Helical minibinder variants against 3-hydroxybutyryl-CoA dehydrogenase

This site on 3-hydroxybutyryl-CoA dehydrogenase from Chloroflexota asks a binder to cover a long, methionine-rich helical surface while accommodating the charged groups around it. Burying nonpolar side chains is generally favorable, but taking water away from an unpaired charge is costly. The binder is a 66-residue protein with two helices joined by an acidic loop. Nothing here was measured: the structures are predicted, and every outcome is inferred from them.

Target sequence: MRIRTIIIIGETEFKTKLQELFSKAGFKVIMSDLNQDYDKQASEADLVLETVSEDIVLKEEVFKRCDAKCPEQAILATTTAKPWVTQIAEVTRRPEKVVGLNFTKNPFDEKYLVQIIRGLQTSDDTIQVSKELLEQVGVTAVKIGETPGYILDRVIASVVNEAALMYTTKLATVEDIDKMMKICTNWPMGPFEFADTIGVDKVVEILESLSQQLGPRYLPCFLLRKMVNAGWLGKKTKRGFYIYS

Starting binder: GKEEARRYYEIMKRFFDQIQELYDDFLELAEKNRDDPDDDDERTILFLQRMMYNMDKMMDKLKAMM

Predicted structure:
């Protein structure tokens, strides 16, 4: 088995969940914060899993440091949801061993879906090792190229944006639009339920990023912006498209 | 009623069109990466095709009610 020791470097609650996931699968997991002296632990790692905040400068610093300290064969992975894998790889001397591993958790069955993000220089070997790692962990993995929003964000944002436009033009109620989509997709949530779960502010953020990179068809529906301005962000604020107690 | 079926048809058609655009985008991406014979690109395309198929079947049912 090529990967035995994993170091997870980050400041987020997600770090603990990833530690549990990989430890259960039999890997030796070392956890560290960004500001700790983890150089010795990094020198023992077969895989680095970077989970710091979505700040490209912070991620680049972690990768520079890990590149300098990790064994030559070690794979360096970022969990970013941004299309930054190629950019991050460029600050290392091992760009062929840099990959994205983006974890999304299904809120209903607690299972992970992992997007394996291939940067421009990521090698086939790195992709294959990543697939084998995630198979051993028992999660579903999908390889995808480095594209804005990967797959999930583009599907979700596009569907939520169109749903918001339908509601704005009074085509149907929030409930009816959600019901129709659930019937056709067998999803446990419709677009508005999902928007309220991840946050309307997150949906707007995704759409703005996509519109900058892919053009105006991704511009957020004005309703979504009004909801963010009103603080109607979904479950976390007890109010979004639906009201929560 | 006929008006309700027409409204639901319009909802489904608009979702279908959004998924179609994504499908076209990912087909183009897969064509650019054709030197990388990866089943995962096909899985993404098949996922979108299945969604479109289910939506098309629903639109057929709704059209019959109109």
């Amino acid at each position: 088995m090529r990967i035995r020791t994993i170091i997870i470097i980050g400041e987020t609650e997600f770090k603990t969940k990833l530690q549990e996931l990989f430890s259960k699968a039999g890997f030796k997991v070392i956890m560290s914060d960004l500001n700790q002296d983890y150089d010795k632990q990094a020198s023992e790692a077969d895989l680095v899993l970077e989970t710091v905040s979505e700040d490209i400068v912070l991620k680049e610093e972690v990768f520079k440091r890990c590149d300098a300290k990790c064994p030559e064969q070690a794979i360096l992975a970022t969990t970013t949801a941004k299309p930054w894998v190629t950019q991050i790889a460029e600050v290392t001397r091992r760009p062929e061993k840099v990959v994205g591993l983006n974890f999304t958790k299904n809120p209903f069955d607690e299972k992970y879906l992992v997007q394996i993000i291939r940067g421009l220089q990521t090698s086939d070997d790195t992709i294959q090792v990543s697939k084998e790692l995630l198979e051993q962990v028992g999660v579903t993995a999908v390889k995808i190229g480095e594209t804005p929003g990967y797959i999930l964000d583009r599907v979700i944002a596009s569907v939520v944006n169109e749903a918001a436009l339908m509601y704005t033009t009074k085509l149907a109620t929030v409930e009816d639009i959600d019901k129709m989509m659930k019937i056709c997709t067998n999803w446990p949530m419709g677009p508005f339920e999902f928007a309220d779960t991840i946050g309307v502010d997150k949906v707007v953020e995704i759409l703005e990023s996509l519109s900058q990179q892919l053009g105006p068809r991704y511009l957020p529906c004005f309703l979504l912006r009004k909801m963010v301005n009103a603080g109607w962000l979904g479950k976390k604020t007890k109010r979004g498209f639906y009201i929560y107690s | 009623g006929k008006e309700e079926a027409r409204r639901y048809y319009e909802i489904m058609k608009r979702f279908f069109d959004q998924i179609q655009e994504l499908y076209d985008d990912f087909l183009e991406l897969a064509e650019k990466n054709r030197d990388d014979p990866d089943d995962d690109d096909e899985r993404t395309i098949l996922f979108l095709q299945r969604m479109m198929y289910n939506m098309d079947k629903m639109m057929d049912k709704l059209k019959a009610m109109m």

At the start, binder helix 1 sets F15 among the target's V159, A163, M166, I177 and M181, while its R14, E21 and D25 form salt bridges. Helix 2 contributes a row of methionines. Every residue numbered above 100 belongs to the target, and the rest belong to the binder. Each variant is made from the baseline, the best design so far, and its edits are carried forward only if it becomes the new baseline.

Variant 1. Y8Q/F26R scores below the starting design. In helix 1, Y8 lay against target D176 and M180, and F26 against I144, T147 and I151. The variant cannot be placed reliably, so its contacts are unknown. Replacing both aromatic rings with polar groups probably costs nonpolar burial, though neither edit is tested alone.

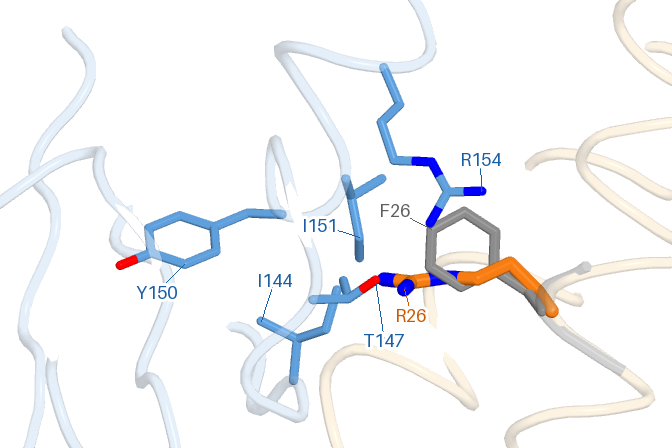
F26R laid onto the earlier pose near target I144, T147 and I151, with the old side chain gray, the new one orange and target residues blue. The close-ups each come from a single predicted structure, whose polar contacts are dashed; a bond that most other predictions lack is treated as absent in the text.

Variant 2. Q18L is expected to help and becomes the baseline. Glutamine, midway along helix 1, hydrogen-bonded to target E162. Leucine gives up that bond but keeps the contact and adds S158 and V159. The likely lesson is that covering this partly nonpolar patch is worth more than the hydrogen bond.

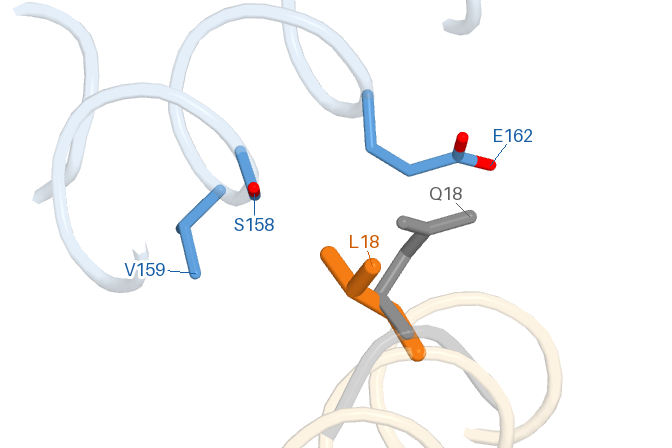
Q18L beside target S158, V159 and E162.

Variant 3. With M12V, predicted binding is stronger, and the edit is kept. Methionine reached from helix 1 to target M180 and C184, whereas valine meets only C184. Among other shifts, binder R7 picks up target A172. A shorter side chain may let the helix settle better, but its own contacts do not explain the gain.

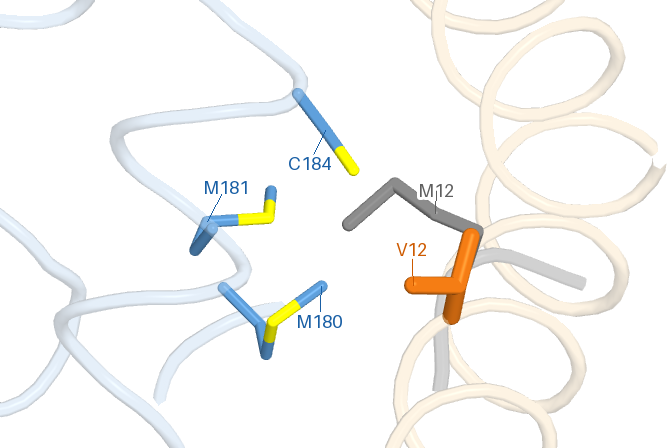
M12V near target M180, M181 and C184.

Variant 4. L48A is predicted to be harmful. This helix 2 leucine only grazed target V155, and alanine makes no consistent contact. Binder L29 also loses target T147. With so little direct contact at stake, leucine may matter partly by supporting the binder's helices against each other.

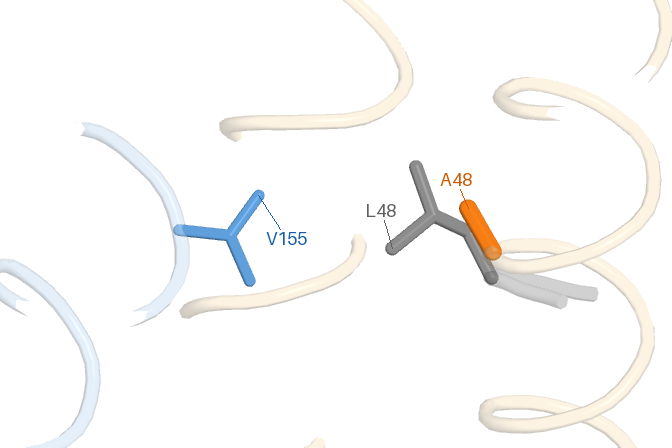
L48A opposite target V155.

Variant 5. F26I/L62K scores far below the baseline. Isoleucine retains the contact that F26 had with target I151. Near the end of helix 2, L62 brushed M180, while lysine finds no stable partner, and binder Y8 and I11 lose D176 and A172, respectively. A charge at 62 could disturb the packing at this end of the bundle, but the contacts hardly explain so large a drop, and F26I may share the blame.

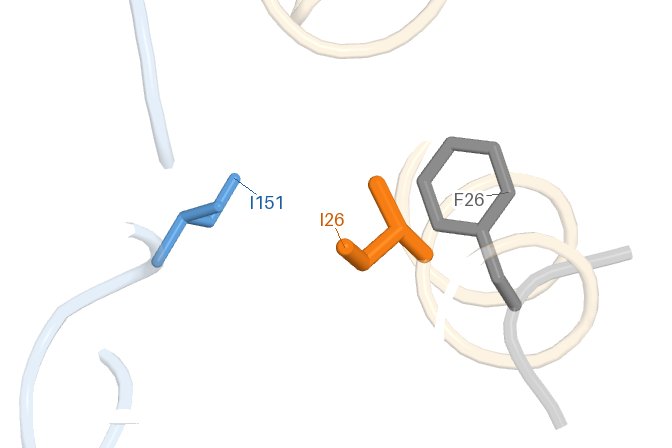
F26I next to target I151.

Variant 6. The predicted effect of V12A/L18V/E21R/D36E is negative. Shortening the helix 1 side chains costs position 12 its contact with target C184 and position 18 its contact with V159. E21R turns a salt bridge with R217 into a close approach of positive charges, and D36E, in the loop, loses bridges to R118 and K143. Any of these could contribute.

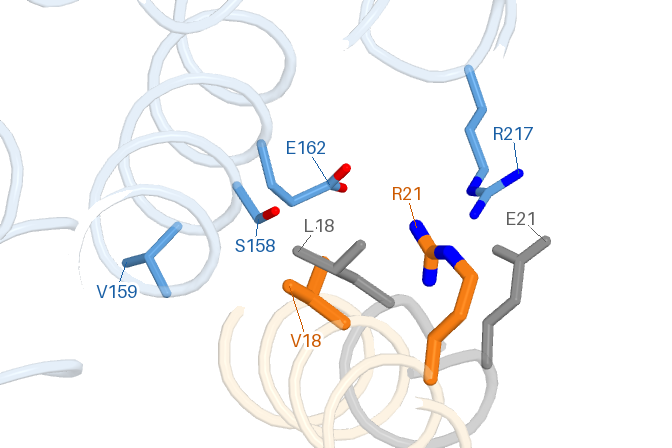
L18V and E21R with target S158, V159, E162 and R217.

Variant 7. F15V/L22Q is expected to hurt. Valine still reaches target V159 and M181 but loses the ring's contacts with E162, A163, M166 and I177. Farther along helix 1, Q22 stays against V155 and adds hydrogen bonds to R154 and Y218. An underfilled pocket at 15 is a plausible cause, although the edits are not separated.

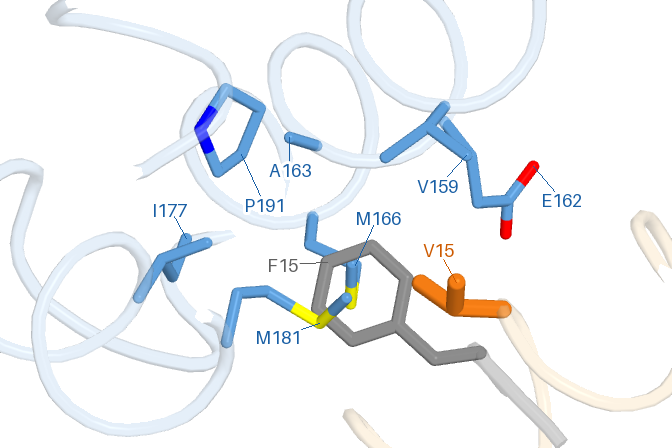
F15V among target V159, A163, M166, I177 and M181.

Variant 8. D39Y/T44S leaves predicted binding about the same, so the baseline stands. At the start of helix 2, D39 formed a salt bridge with target K131 and hydrogen bonds to the K143 backbone. Tyrosine instead rests against I144, while serine preserves threonine's contact with I151. Either the polar contacts contribute little or the new packing offsets their loss.

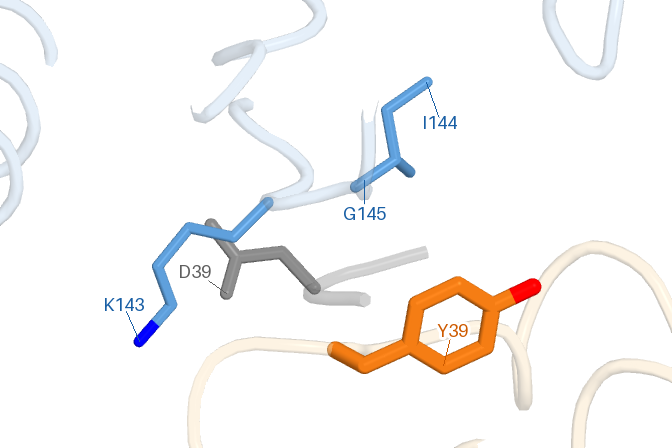
D39Y near target K143, I144 and G145, with the old binder laid onto the new pose.

Variant 9. D41L/F47M scores above the baseline and replaces it. Both edits lie in helix 2. D41 had no regular partner, but leucine reaches target I151. Methionine keeps the contact F47 made with W187 and adds L152. Binder F26 also gains R154 and V155, although D25 loses its bridge to R154. Fuller coverage of this hydrophobic patch probably accounts for the pair's benefit.

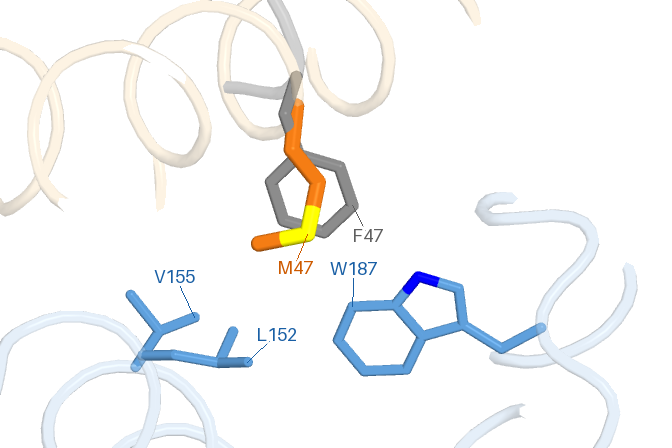
F47M beside target L152, V155 and W187.

Variant 10. D39E is predicted to be harmless but brings no gain and is not kept. Glutamate preserves the contacts with target V142 and K143, including the backbone hydrogen bonds, and adds a salt bridge to K131. Binder D40 loses a hydrogen bond to the L152 backbone. The changes may cancel, or the bridge may be too exposed to water to matter.

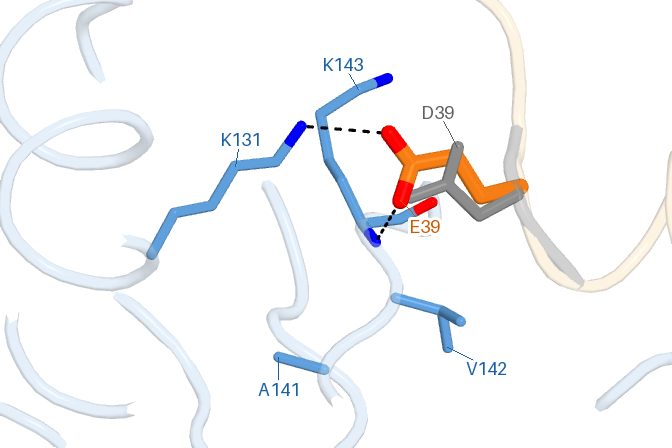
D39E alongside target K131, V142 and K143.

Variant 11. E10M/L22H/T44W/M51H scores about level with the baseline, which stays. In helix 1, position 10 remains against target L171, while H22 trades the V155 contact for hydrogen bonds to S158 and Y218. In helix 2, W44 extends beyond I151 to F108, L152, V155 and W187, and H51 adds a hydrogen bond to W187. Binder M47 and L48 meanwhile lose W187 and V155, respectively, so tryptophan may largely be taking over surface that its neighbors already covered.

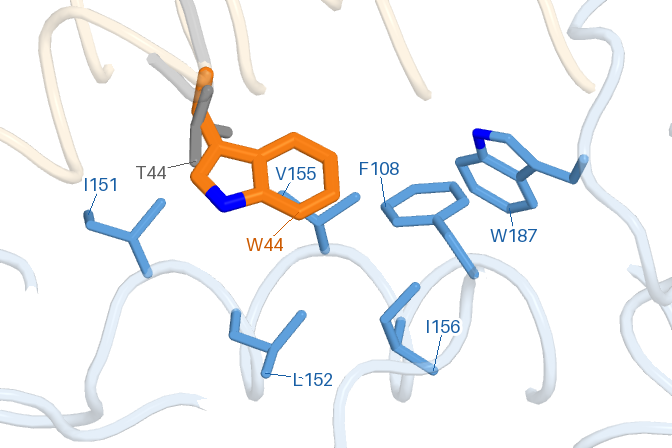
T44W among target F108, I151, L152, V155 and W187.

Variant 12. For E21Q/D36Y/D39E/N54G the predicted effect is positive, and all four edits enter the baseline. Q21 replaces the salt bridge to target R217 with a hydrogen bond. G54, in helix 2, loses asparagine's bond to the C184 backbone and only skims that residue. Positions 36 and 39 let go of R118, V142 and K143, while binder F15 gains P191 and D25 regains its bridge to R154. Releasing the loop region may let helix 1 seat better. No single edit can be credited, and D39E alone made no difference.

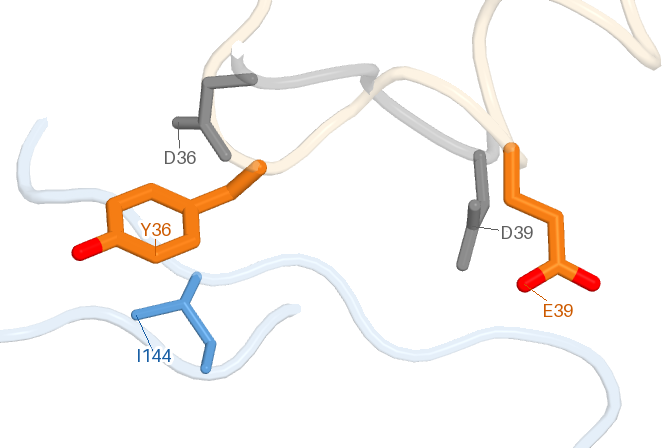
D36Y and D39E with target I144, the old binder laid onto the new pose.

Variant 13. Predicted binding is weaker with F26W/Y36L. Tryptophan keeps target I151 and R154 but loses V155, and binder F15 slips away from P191. Neither residue at loop position 36 engages the target consistently. This suggests that the larger ring fits less well, though an effect through the loop remains possible.

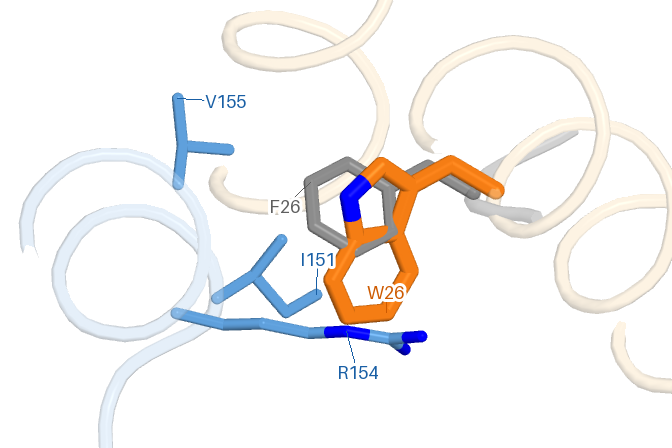
F26W against target I151, R154 and V155.

Variant 14. M55W scores below the baseline. Tryptophan retains this helix 2 methionine's contacts with target M181 and C184 and adds T185. However, binder F15 loses P191 and M58 loses M180. The rigid indole probably crowds a region where flexible methionine lets its neighbors fit.

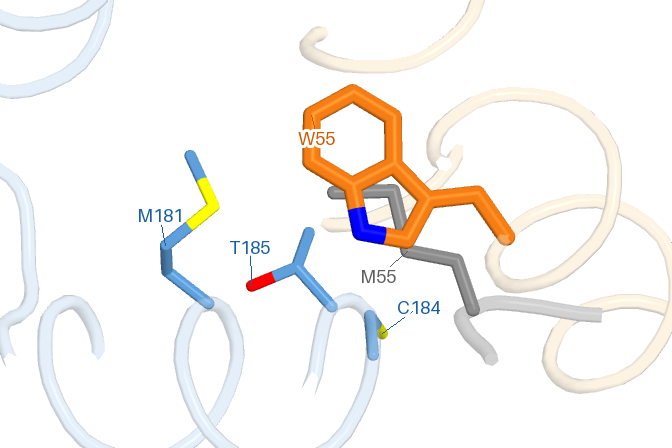
M55W beside target M181, C184 and T185.

Variant 15. D25K is predicted to be harmful. From helix 1, aspartate bridged both R154 and R217 of the target. Lysine loses both bridges and lies against L214, while binder L22 loses V155 and F26 loses R154. This single edit is good evidence that the arginine pair favors a negative partner over a positive one.

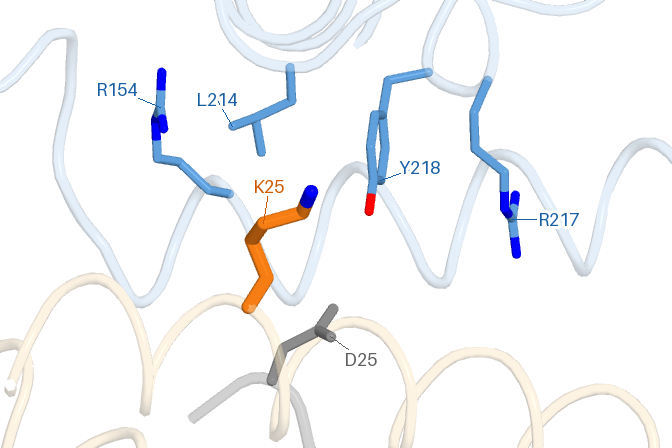
D25K near target R154, L214 and R217.

Variant 16. I11W/T44I/M47W/M55V is expected to hurt badly. In helix 1, I11 fitted among target M166, L171, A172 and M180. In helix 2, T44 met I151, M47 met F108 and L152, and M55 met M181 and C184. The variant has no dependable placement, so new contacts cannot be read. Overfilling the niche at 11 is one possibility, but any of the edits could be involved.

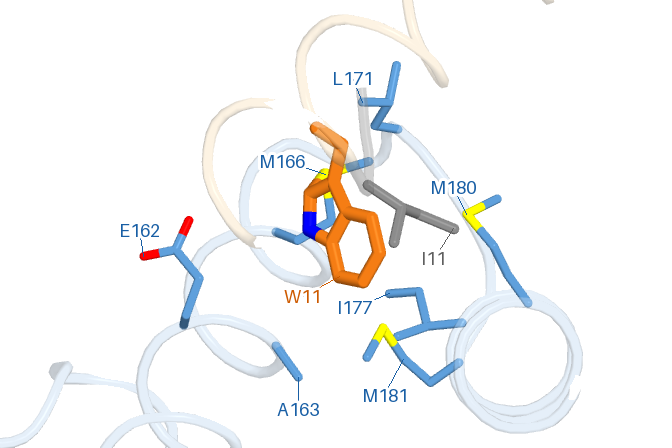
I11W with target M166, L171, I177 and M180.

The best design overall is variant 12, which carries M12V/Q18L/E21Q/D36Y/D39E/D41L/F47M/N54G. It scores far above the start, and its interface is predicted with confidence.

Final binder: GKEEARRYYEIVKRFFDLIQQLYDDFLELAEKNRDYPDEDLERTILMLQRMMYGMDKMMDKLKAMM

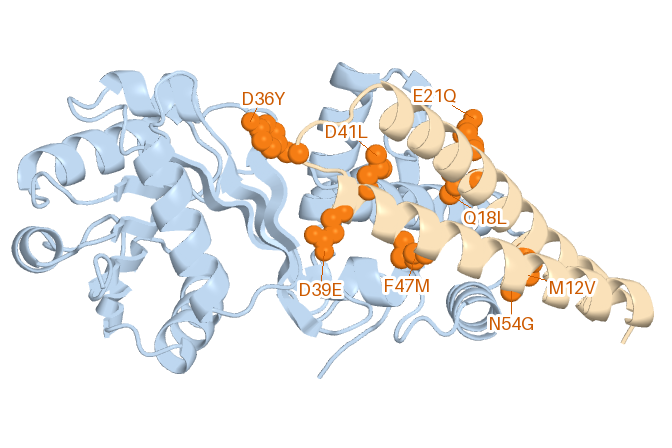
The final complex, with the target pale blue, the binder pale orange and side chains that differ from the start as orange spheres.

The predictions favor a continuous nonpolar face with closely matched side-chain sizes. On helix 1, that means I11 against target M166 and L171, a compact V12 at C184, F15 in the pocket between V159 and M181, L18 over V159, and F26 against I151 and V155. On helix 2, they favor L41 and M47 together near I151 and L152, leucine over alanine at 48, and methionine over tryptophan at 55.

Among polar positions, they favor an acid at binder 25, facing target R154 and R217. R14 pairs with target E162, though it was never varied, and neutral glutamine is acceptable at 21. The loop region's salt bridges appear dispensable. The clearest things to avoid are lysine at 25, alanine at 48 and tryptophan at 55. Combined edits also caution against positive charge at 21, 26 or 62, a small residue at 15, and tryptophan at 11 or 26.